Editing a minibinder against a mullet CD209-like protein

The target is CD209 antigen-like protein A isoform X1 from Mugil cephalus: MKWSWYIFLPSHTVIENTEAKLNDTTRDRDELKEKLNVCEARLNVTIRDKDALKERLNVCGDYSRQGWVHFGGSLYYISSEQKSWQDSRSDCQQRGADLVVINSREEQEFTRQFQKVTWIGLTDRETEGKWMWVDGTPLTMSFWGNGEPNSHDGNDEDCGEMKFLDNENSWNDKPCDIETVWICEKLLSVA

The starting binder is a 63-residue miniprotein: MSEEDRAIEALKTNIQVKANQLGKILSSGGDSEEDIEQIIIDIAFIEFYAEMLIEALREKRKQ

The predicted pose of the binder on its target:
């Protein structure tokens, strides 16, 4: 025979080195199994969060298809028509909304960026000289333009508008019968 | 304005709102876990609205 199969019997040192490598490989495998388990747990959380986000996207998409803009937990609708304050409010209410109520500086910045003179949900019609939001809350945070409100001619029934569009302080009072563009707001909620 | 044109305008505005929110996060550092989560959400909304906008524009062109 030109060659023979020669089986080396491992020496004590070779057996010890082989056992050490097997232990290292076993430890590495167990570490990888643990990393895989952690990764699978994180994946399951990620899938759940993605499904919730997908539902939220679908809801907001449906409102966008109807012409609504989503900001800060609310939906906003900007008219292309012009109406009196009351007729504007009635239009918002027919859409399941009301005239916009500005509750924060961020909401003021957002609504001003539409760059249109618009009715907002602010009036002193129910109590002379006392400005109230359409949701019945009193005015606490305000963005009146310089020198506003000014019932200059003694008119006691005024409504609020976004007018001075280049200034954070952009609100003006105007007779409620004047026709202008308006903004509706409704909460984006499951209720 | 038609309801189709209002939907297209709303989609454009919704993209602009999300892009502005994303830009504010990135300008303020954008590297906390809460910031990274919001970046991912804003990008998801931008992509979703853009797909809807493309579909709406293609549908209008066919008419």
């Amino acid at each position: 025979m030109k060659w023979s199969w020669y089986i080396f019997l491992p020496s004590h040192t070779v057996i010890e080195n082989t056992e050490a490598k097997l232990n290292d490989t076993t430890r590495d495998r167990d570490e990888l199994k643990e990393k895989l388990n952690v990764c699978e747990a994180r994946l399951n959380v990620t899938i759940r969060d993605k499904d919730a986000l997908k539902e939220r996207l679908n809801v907001c998409g449906d409102y966008s298809r109807q012409g609504w803009v989503h900001f800060g937990g609310s939906l906003y609708y900007i008219s292309s028509e012009q109406k009196s304050w009351q007729d504007s409010r009635s239009d918002c209410q027919q859409r399941g909304a009301d005239l916009v109520v500005i509750n924060s500086r961020e909401e003021q910045e957002f609504t001003r960026q539409f760059q249109k003179v618009t009715w907002i949900g602010l009036t002193d019609r129910e109590t002379e000289g006392k400005w109230m939001w359409v949701d019945g809350t009193p005015l606490t945070m305000s963005f009146w333009g310089n020198g506003e409100p000014n019932s200059h001619d003694g008119n006691d029934e005024d409504c609020g508008e976004m007018k001075f569009l280049d200034n954070e302080n952009s609100w003006n009072d105007k007779p409620c019968d004047i026709e202008t563009v308006w903004i509706c707001e409704k909460l984006l909620s499951v209720a | 304005m038609s309801e189709e044109d209002r939907a297209i305008e709303a989609l454009k505005t919704n993209i602009q709102v999300k892009a502005n929110q994303l830009g504010k996060i990135l300008s303020s550092g954008g590297d906390s876990e809460e910031d990274i989560e919001q970046i991912i959400i804003d990008i998801a909304f931008i992509e979703f609205y853009a797909e809807m906008l493309i579909e709406a524009l293609r549908e209008k062109r066919k008419q």

Every structure and binding outcome here comes from computation, not measurement.

Thr13, in the binder's first helix, rests against target Val69. If Thr13Ala were the only difference from the starting design, our initial baseline, would binding remain the same?

Prediction: No, it drops sharply, and the variant cannot be placed reliably on the target. Threonine's branched side chain may fill space beside Val69 that alanine leaves empty.

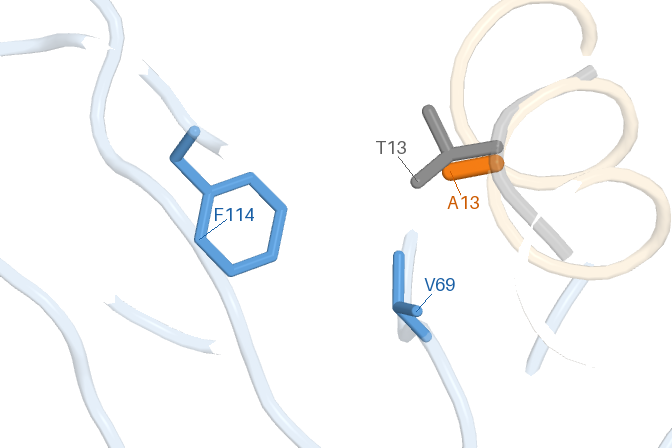
Thr13Ala overlaid on the baseline pose near Val69 and Phe114, with the old side chain gray, the new one orange and target residues blue. Dashes in these pictures mark polar contacts in a single prediction; a bond that most other predictions lack is treated as absent in the text.

Binder Leu26, in the first helix, makes no lasting target contact. Would Leu26Ile be a step backward?

Prediction: No, more like standing still. Isoleucine also stays off the target, which probably explains the indifference. The baseline keeps leucine.

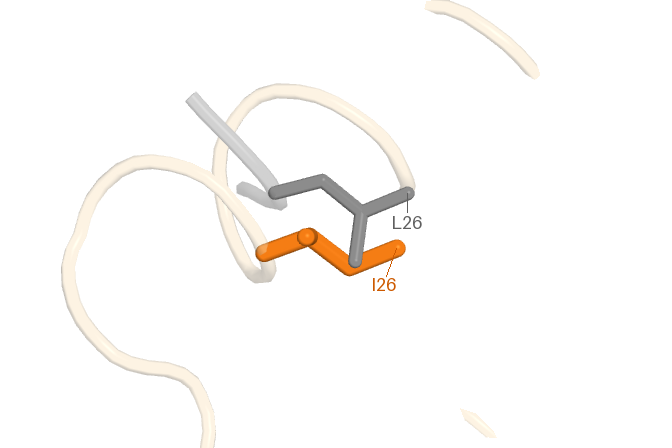
Leu26Ile, with no target residue close enough to draw.

Binder Asn14, in the first helix, hydrogen-bonds to target Ser64 and the backbone of Trp68 and His70, and lies against Val69. Does Asn14Lys make it bind better?

Prediction: No, it binds far worse, with no dependable binding arrangement. Asparagine's short amide both donates and accepts hydrogen bonds, a pairing that long, charged lysine probably cannot replace.

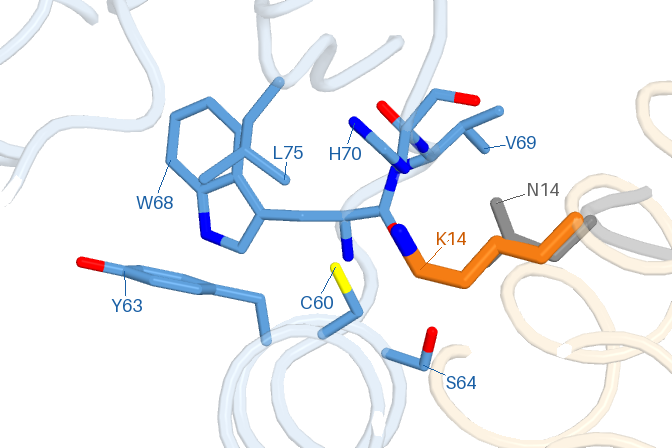
Asn14Lys overlaid on the baseline pose, among target residues including Ser64, Trp68, Val69 and His70.

Binder Leu11, in the first helix, presses on target Ser64. Would Leu11Ser count as an affinity-maturing change?

Prediction: Yes, affinity improves, and this becomes the baseline. Ser11 only grazes Ser64, while binder Ala10 now sits against it. Removing a bulky hydrophobic group from beside this polar residue may let the helix settle closer.

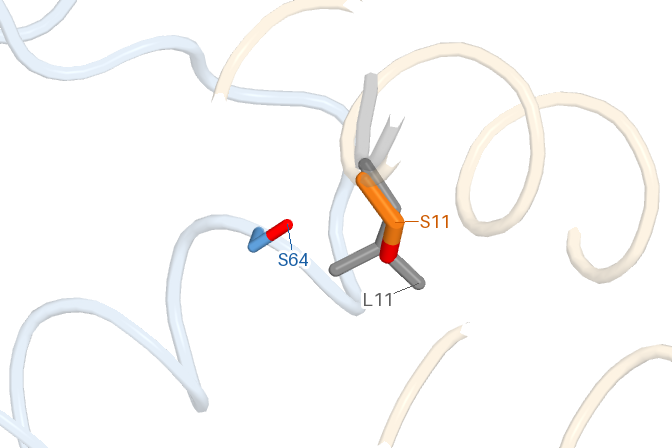
Leu11Ser beside target Ser64.

Binder Lys24, in the first helix, now only brushes target Glu109, while Phe45, in the second, lies against Arg56, Leu57 and Cys60. What would you expect from Lys24Tyr + Phe45Ser?

Prediction: Expect much weaker binding, with no credible placement on the target. Losing the aromatic ring's broad packing is a plausible cause, but the lysine's charge goes too, and the effects cannot be separated.

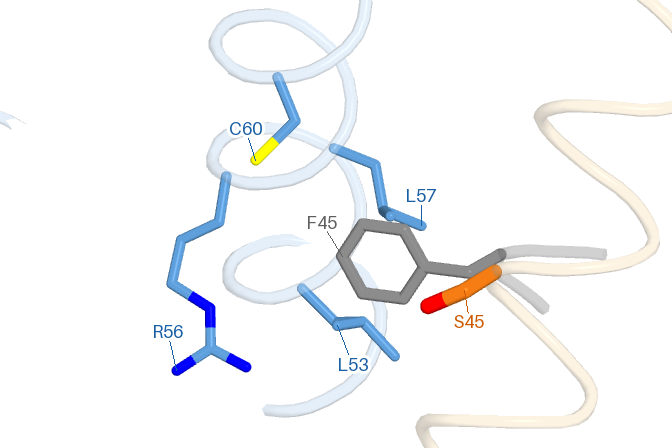
Phe45Ser near target Leu53, Arg56, Leu57 and Cys60.

Binder Ile41, in the second helix, lightly touches target Leu53 and Arg56. If Ile41Thr were the only difference from the baseline, would binding remain the same?

Prediction: Yes, about the same. Threonine makes the same glancing contacts, suggesting that this position adds little grip. The edit is not adopted.

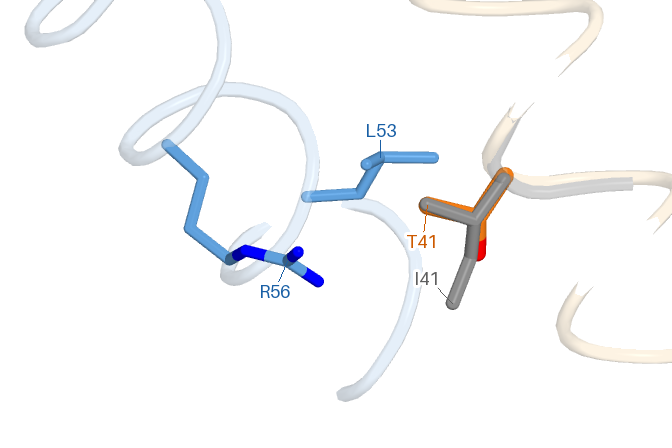
Ile41Thr near target Leu53 and Arg56.

Binder Phe48, in the second helix, leans on target Leu57. Would Phe48Met be a step backward?

Prediction: No, a step forward, and the baseline takes it on. Methionine keeps Leu57 and also reaches Gly61. Its flexible chain probably follows the target helix better than a rigid ring, fitting the hollow where glycine has no side chain.

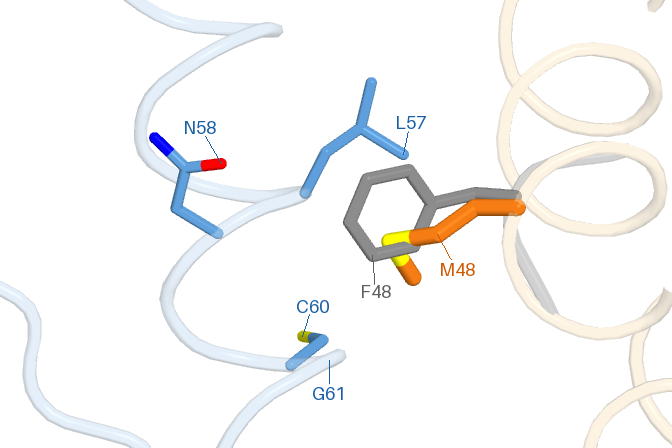
Phe48Met beside target Leu57, Asn58, Cys60 and Gly61.

Binder Gln16, in the first helix, has no regular partner on the target. Does Gln16Arg make it bind better?

Prediction: No, binding stays about the same. Arginine finds no partner either, so its charge presumably goes unused. Glutamine stays.

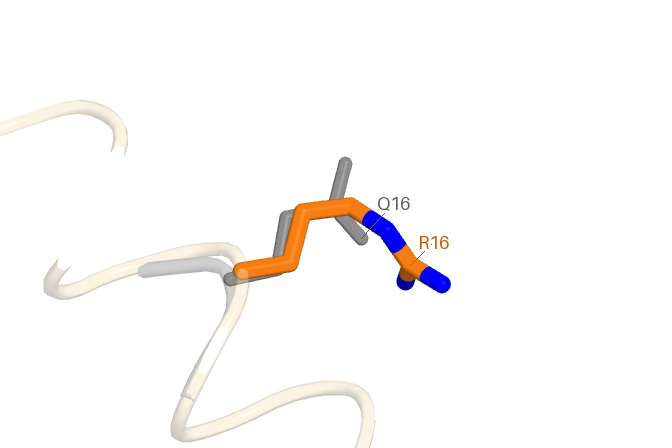
Gln16Arg, with no target residue within drawing range.

In the baseline carrying Met48, binder Ile41 sits against target Leu53. Would Ile41Thr count as affinity-maturing here?

Prediction: No, affinity stays roughly flat. Threonine only skims Leu53 and Arg56, so isoleucine's closer fit appears to be worth little. The baseline is unchanged.

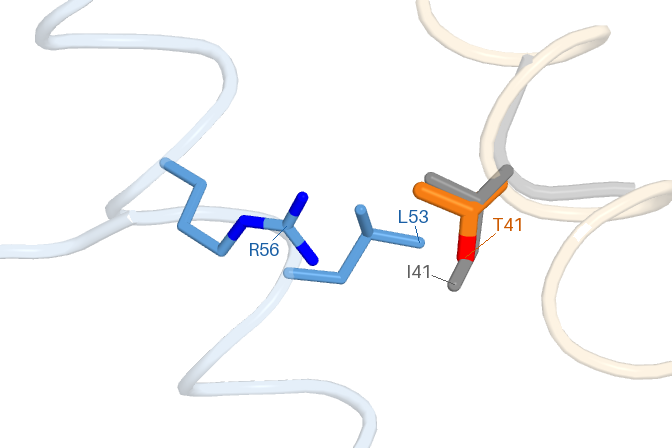
Ile41Thr with target Leu53 and Arg56.

Binder Asn14 still lies against target Val69 and bonds to Ser64 and the Trp68 and His70 backbone. What would you expect from Asn14His?

Prediction: Expect far weaker binding, and no trustworthy model of the complex. Histidine can donate and accept hydrogen bonds, but its larger ring probably cannot match the amide's geometry.

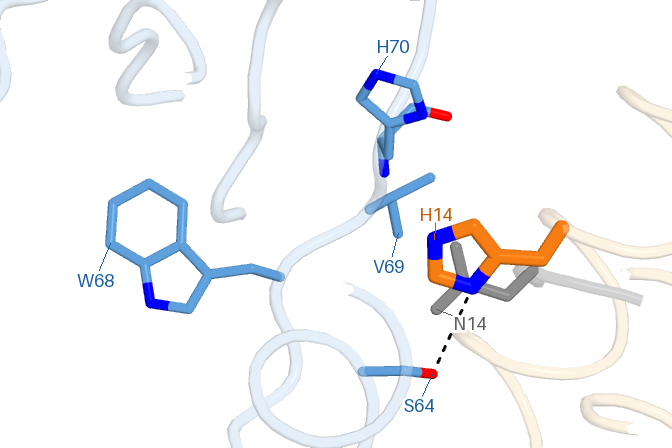
Asn14His among target Ser64, Trp68, Val69 and His70.

Binder Ile39, in the second helix, makes no consistent target contact. If Ile39Lys were the only difference from the baseline, would binding remain the same?

Prediction: Yes, roughly. Lysine also stays clear of the target, which likely explains why so large a chemical change matters so little. It is not kept.

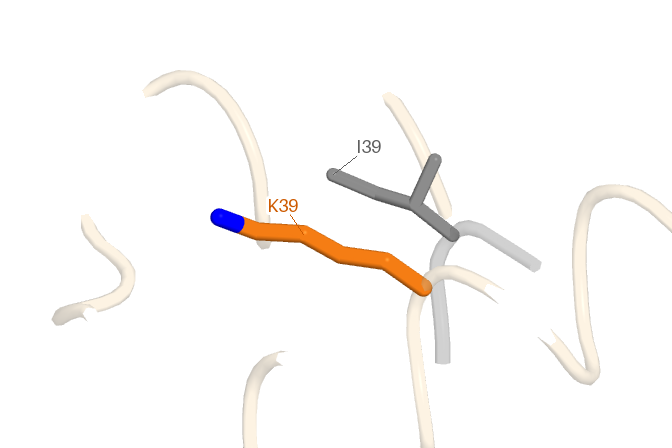
Ile39Lys, with no target residue near enough to show.

Binder Asn14 retains its contact with target Val69 and its hydrogen bonds to Ser64, Trp68 and His70. Would Asn14Asp be a step backward?

Prediction: Yes, binding worsens greatly, and the variant's position on the target becomes uncertain. Aspartate has nearly the same shape but is charged and cannot donate hydrogen bonds. Taken with lysine and histidine, this suggests the site needs both the size and the chemistry of asparagine.

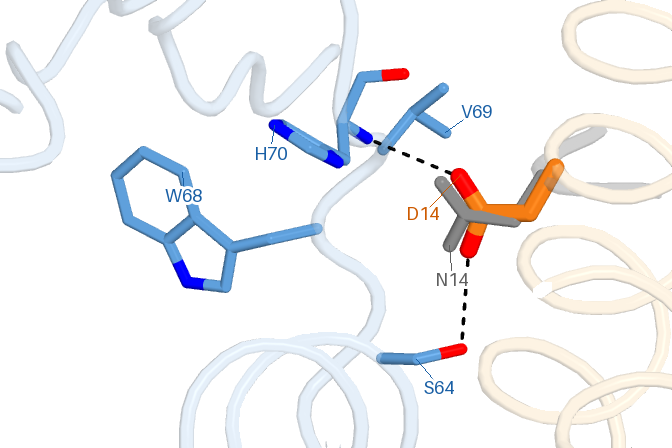
Asn14Asp among target Ser64, Trp68, Val69 and His70.

Binder Met1, at the chain's tip, grazes target Ser80, and Ala44, in the second helix, brushes Leu53 and Leu57. Does Met1Glu + Ala44Gly make it bind better?

Prediction: No, it binds worse, and the pair is dropped. Glu1 still grazes Ser80, while Gly44 brushes only Leu57. Glycine removes a methyl group and tends to loosen helices, which could explain the decline, but neither edit is tested alone.

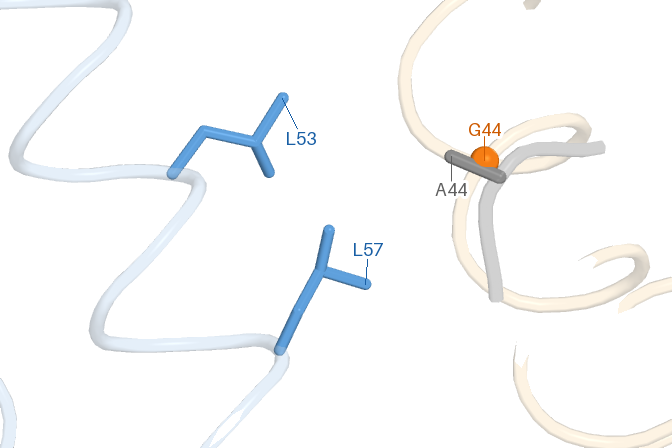
Ala44Gly near target Leu53 and Leu57.

Binder Asn20, in the first helix, just reaches target Gln113. Would Asn20Gln count as an affinity-maturing change?

Prediction: No, affinity stays about level. The longer side chain gains a hydrogen bond to Gln113, but this may merely replace bonds to water. The baseline keeps asparagine.

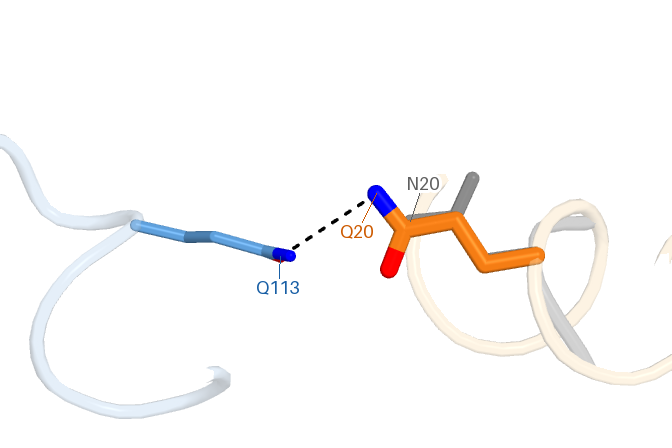
Asn20Gln beside target Gln113.

In the binder's second helix, Ile41 rests on target Leu53, while Asp42 has no persistent target contact. What would you expect from Ile41Thr + Asp42Leu?

Prediction: Expect stronger binding, and both edits enter the baseline. Thr41 only skims Leu53 and Arg56, and Leu42 stays off the target. Elsewhere, binder Lys18 gains a hydrogen bond to His70, Gln21 meets Phe71 and Phe45 reaches His70, while Met52 leaves Ser64. Ile41Thr alone made little difference, which points to Asp42Leu or the combination. The effect looks indirect, perhaps a shift in how the helices sit.

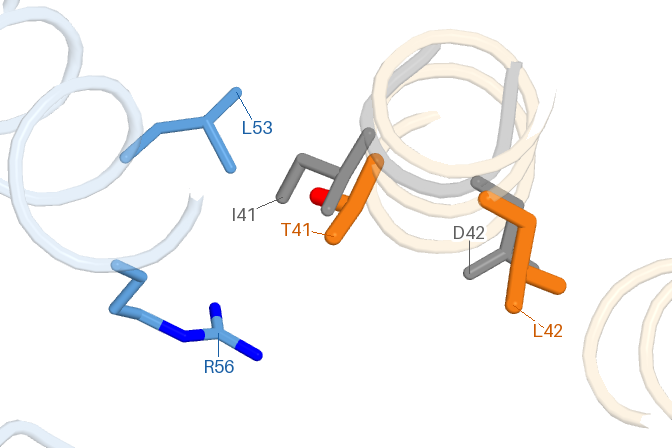
Ile41Thr + Asp42Leu near target Leu53 and Arg56.

Binder Leu26 still has no stable contact with the target. If Leu26Ile were the only difference from this baseline, would binding remain the same?

Prediction: Yes, it stays about the same. Isoleucine again remains outside the interface, and the edit is left out.

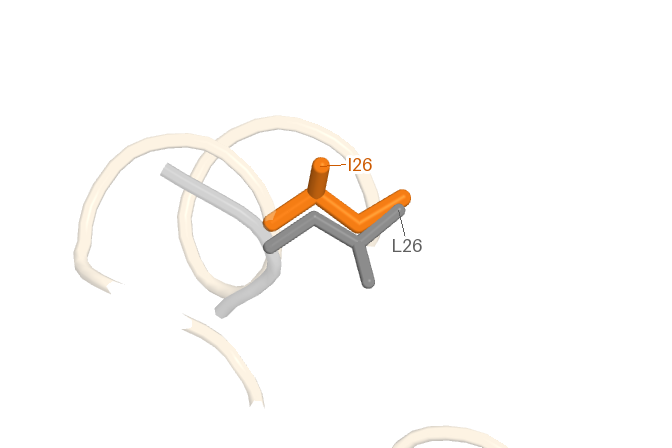
Leu26Ile, with no target residue close enough to appear.

In the binder's first helix, Ser11 grazes target Ser64 and Thr13 rests against Val69. Would Ser11Asn + Thr13Ala be a step backward?

Prediction: Yes, binding worsens, so the baseline stands. Asn11 hydrogen-bonds to Ser64, Ala13 still lies against Val69, and binder Tyr49 gains contact with Cys60. However, binder Gln21 loses Phe71 and Phe45 loses His70. The earlier Thr13Ala result makes alanine a suspect, perhaps through a poorer fit, but this variant cannot separate the two edits.

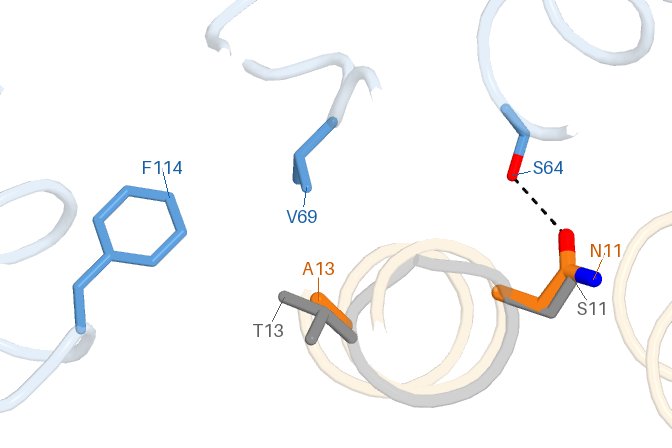
Ser11Asn + Thr13Ala near target Ser64, Val69 and Phe114.

The best design overall carries Leu11Ser + Ile41Thr + Asp42Leu + Phe48Met. It has a confidently modelled interface and is predicted to bind far better than the start.

Its sequence is: MSEEDRAIEASKTNIQVKANQLGKILSSGGDSEEDIEQIITLIAFIEMYAEMLIEALREKRKQ

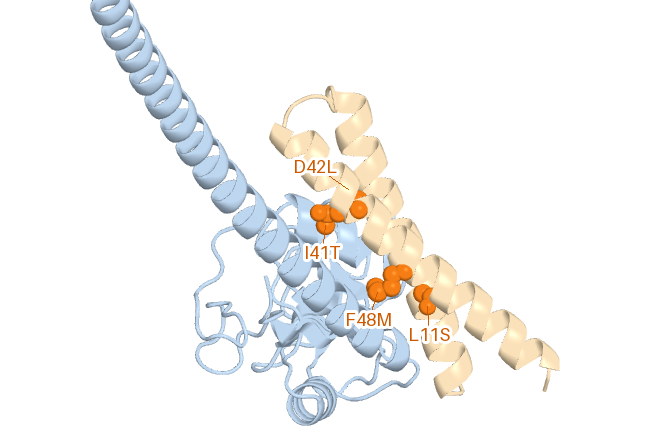
The final complex, with the target pale blue, the binder pale orange and side chains that differ from the start as orange spheres.

What does this target want from a binder? On the binder's first helix, the predictions favor asparagine at 14, bonding to target Ser64 and the Trp68 and His70 backbone, with threonine at 13 against Val69 and small serine over leucine at 11. In the model, binder Arg6 also bonds to target Tyr77 and Ser80, Val17 lies against Phe71 and Phe110, Lys18 bonds to His70, Gln21 meets Phe71, and Lys24 forms a salt bridge with Glu109, though none of these is tested on its own.

On the second helix, they favor hydrophobic cover for the target surface from Arg56 to Gly61, with flexible methionine at binder position 48 and, less certainly, phenylalanine at 45 and alanine at 44. Leucine at 42, paired with threonine at 41, is favored despite staying off the target.

The predictions argue against lysine, histidine or aspartate at 14 and alanine at 13, and suggest caution about shrinking 44 or 45. The edits tried at 16, 26 and 39 offer no predicted gain, and an added hydrogen bond, as at 20, does not guarantee one.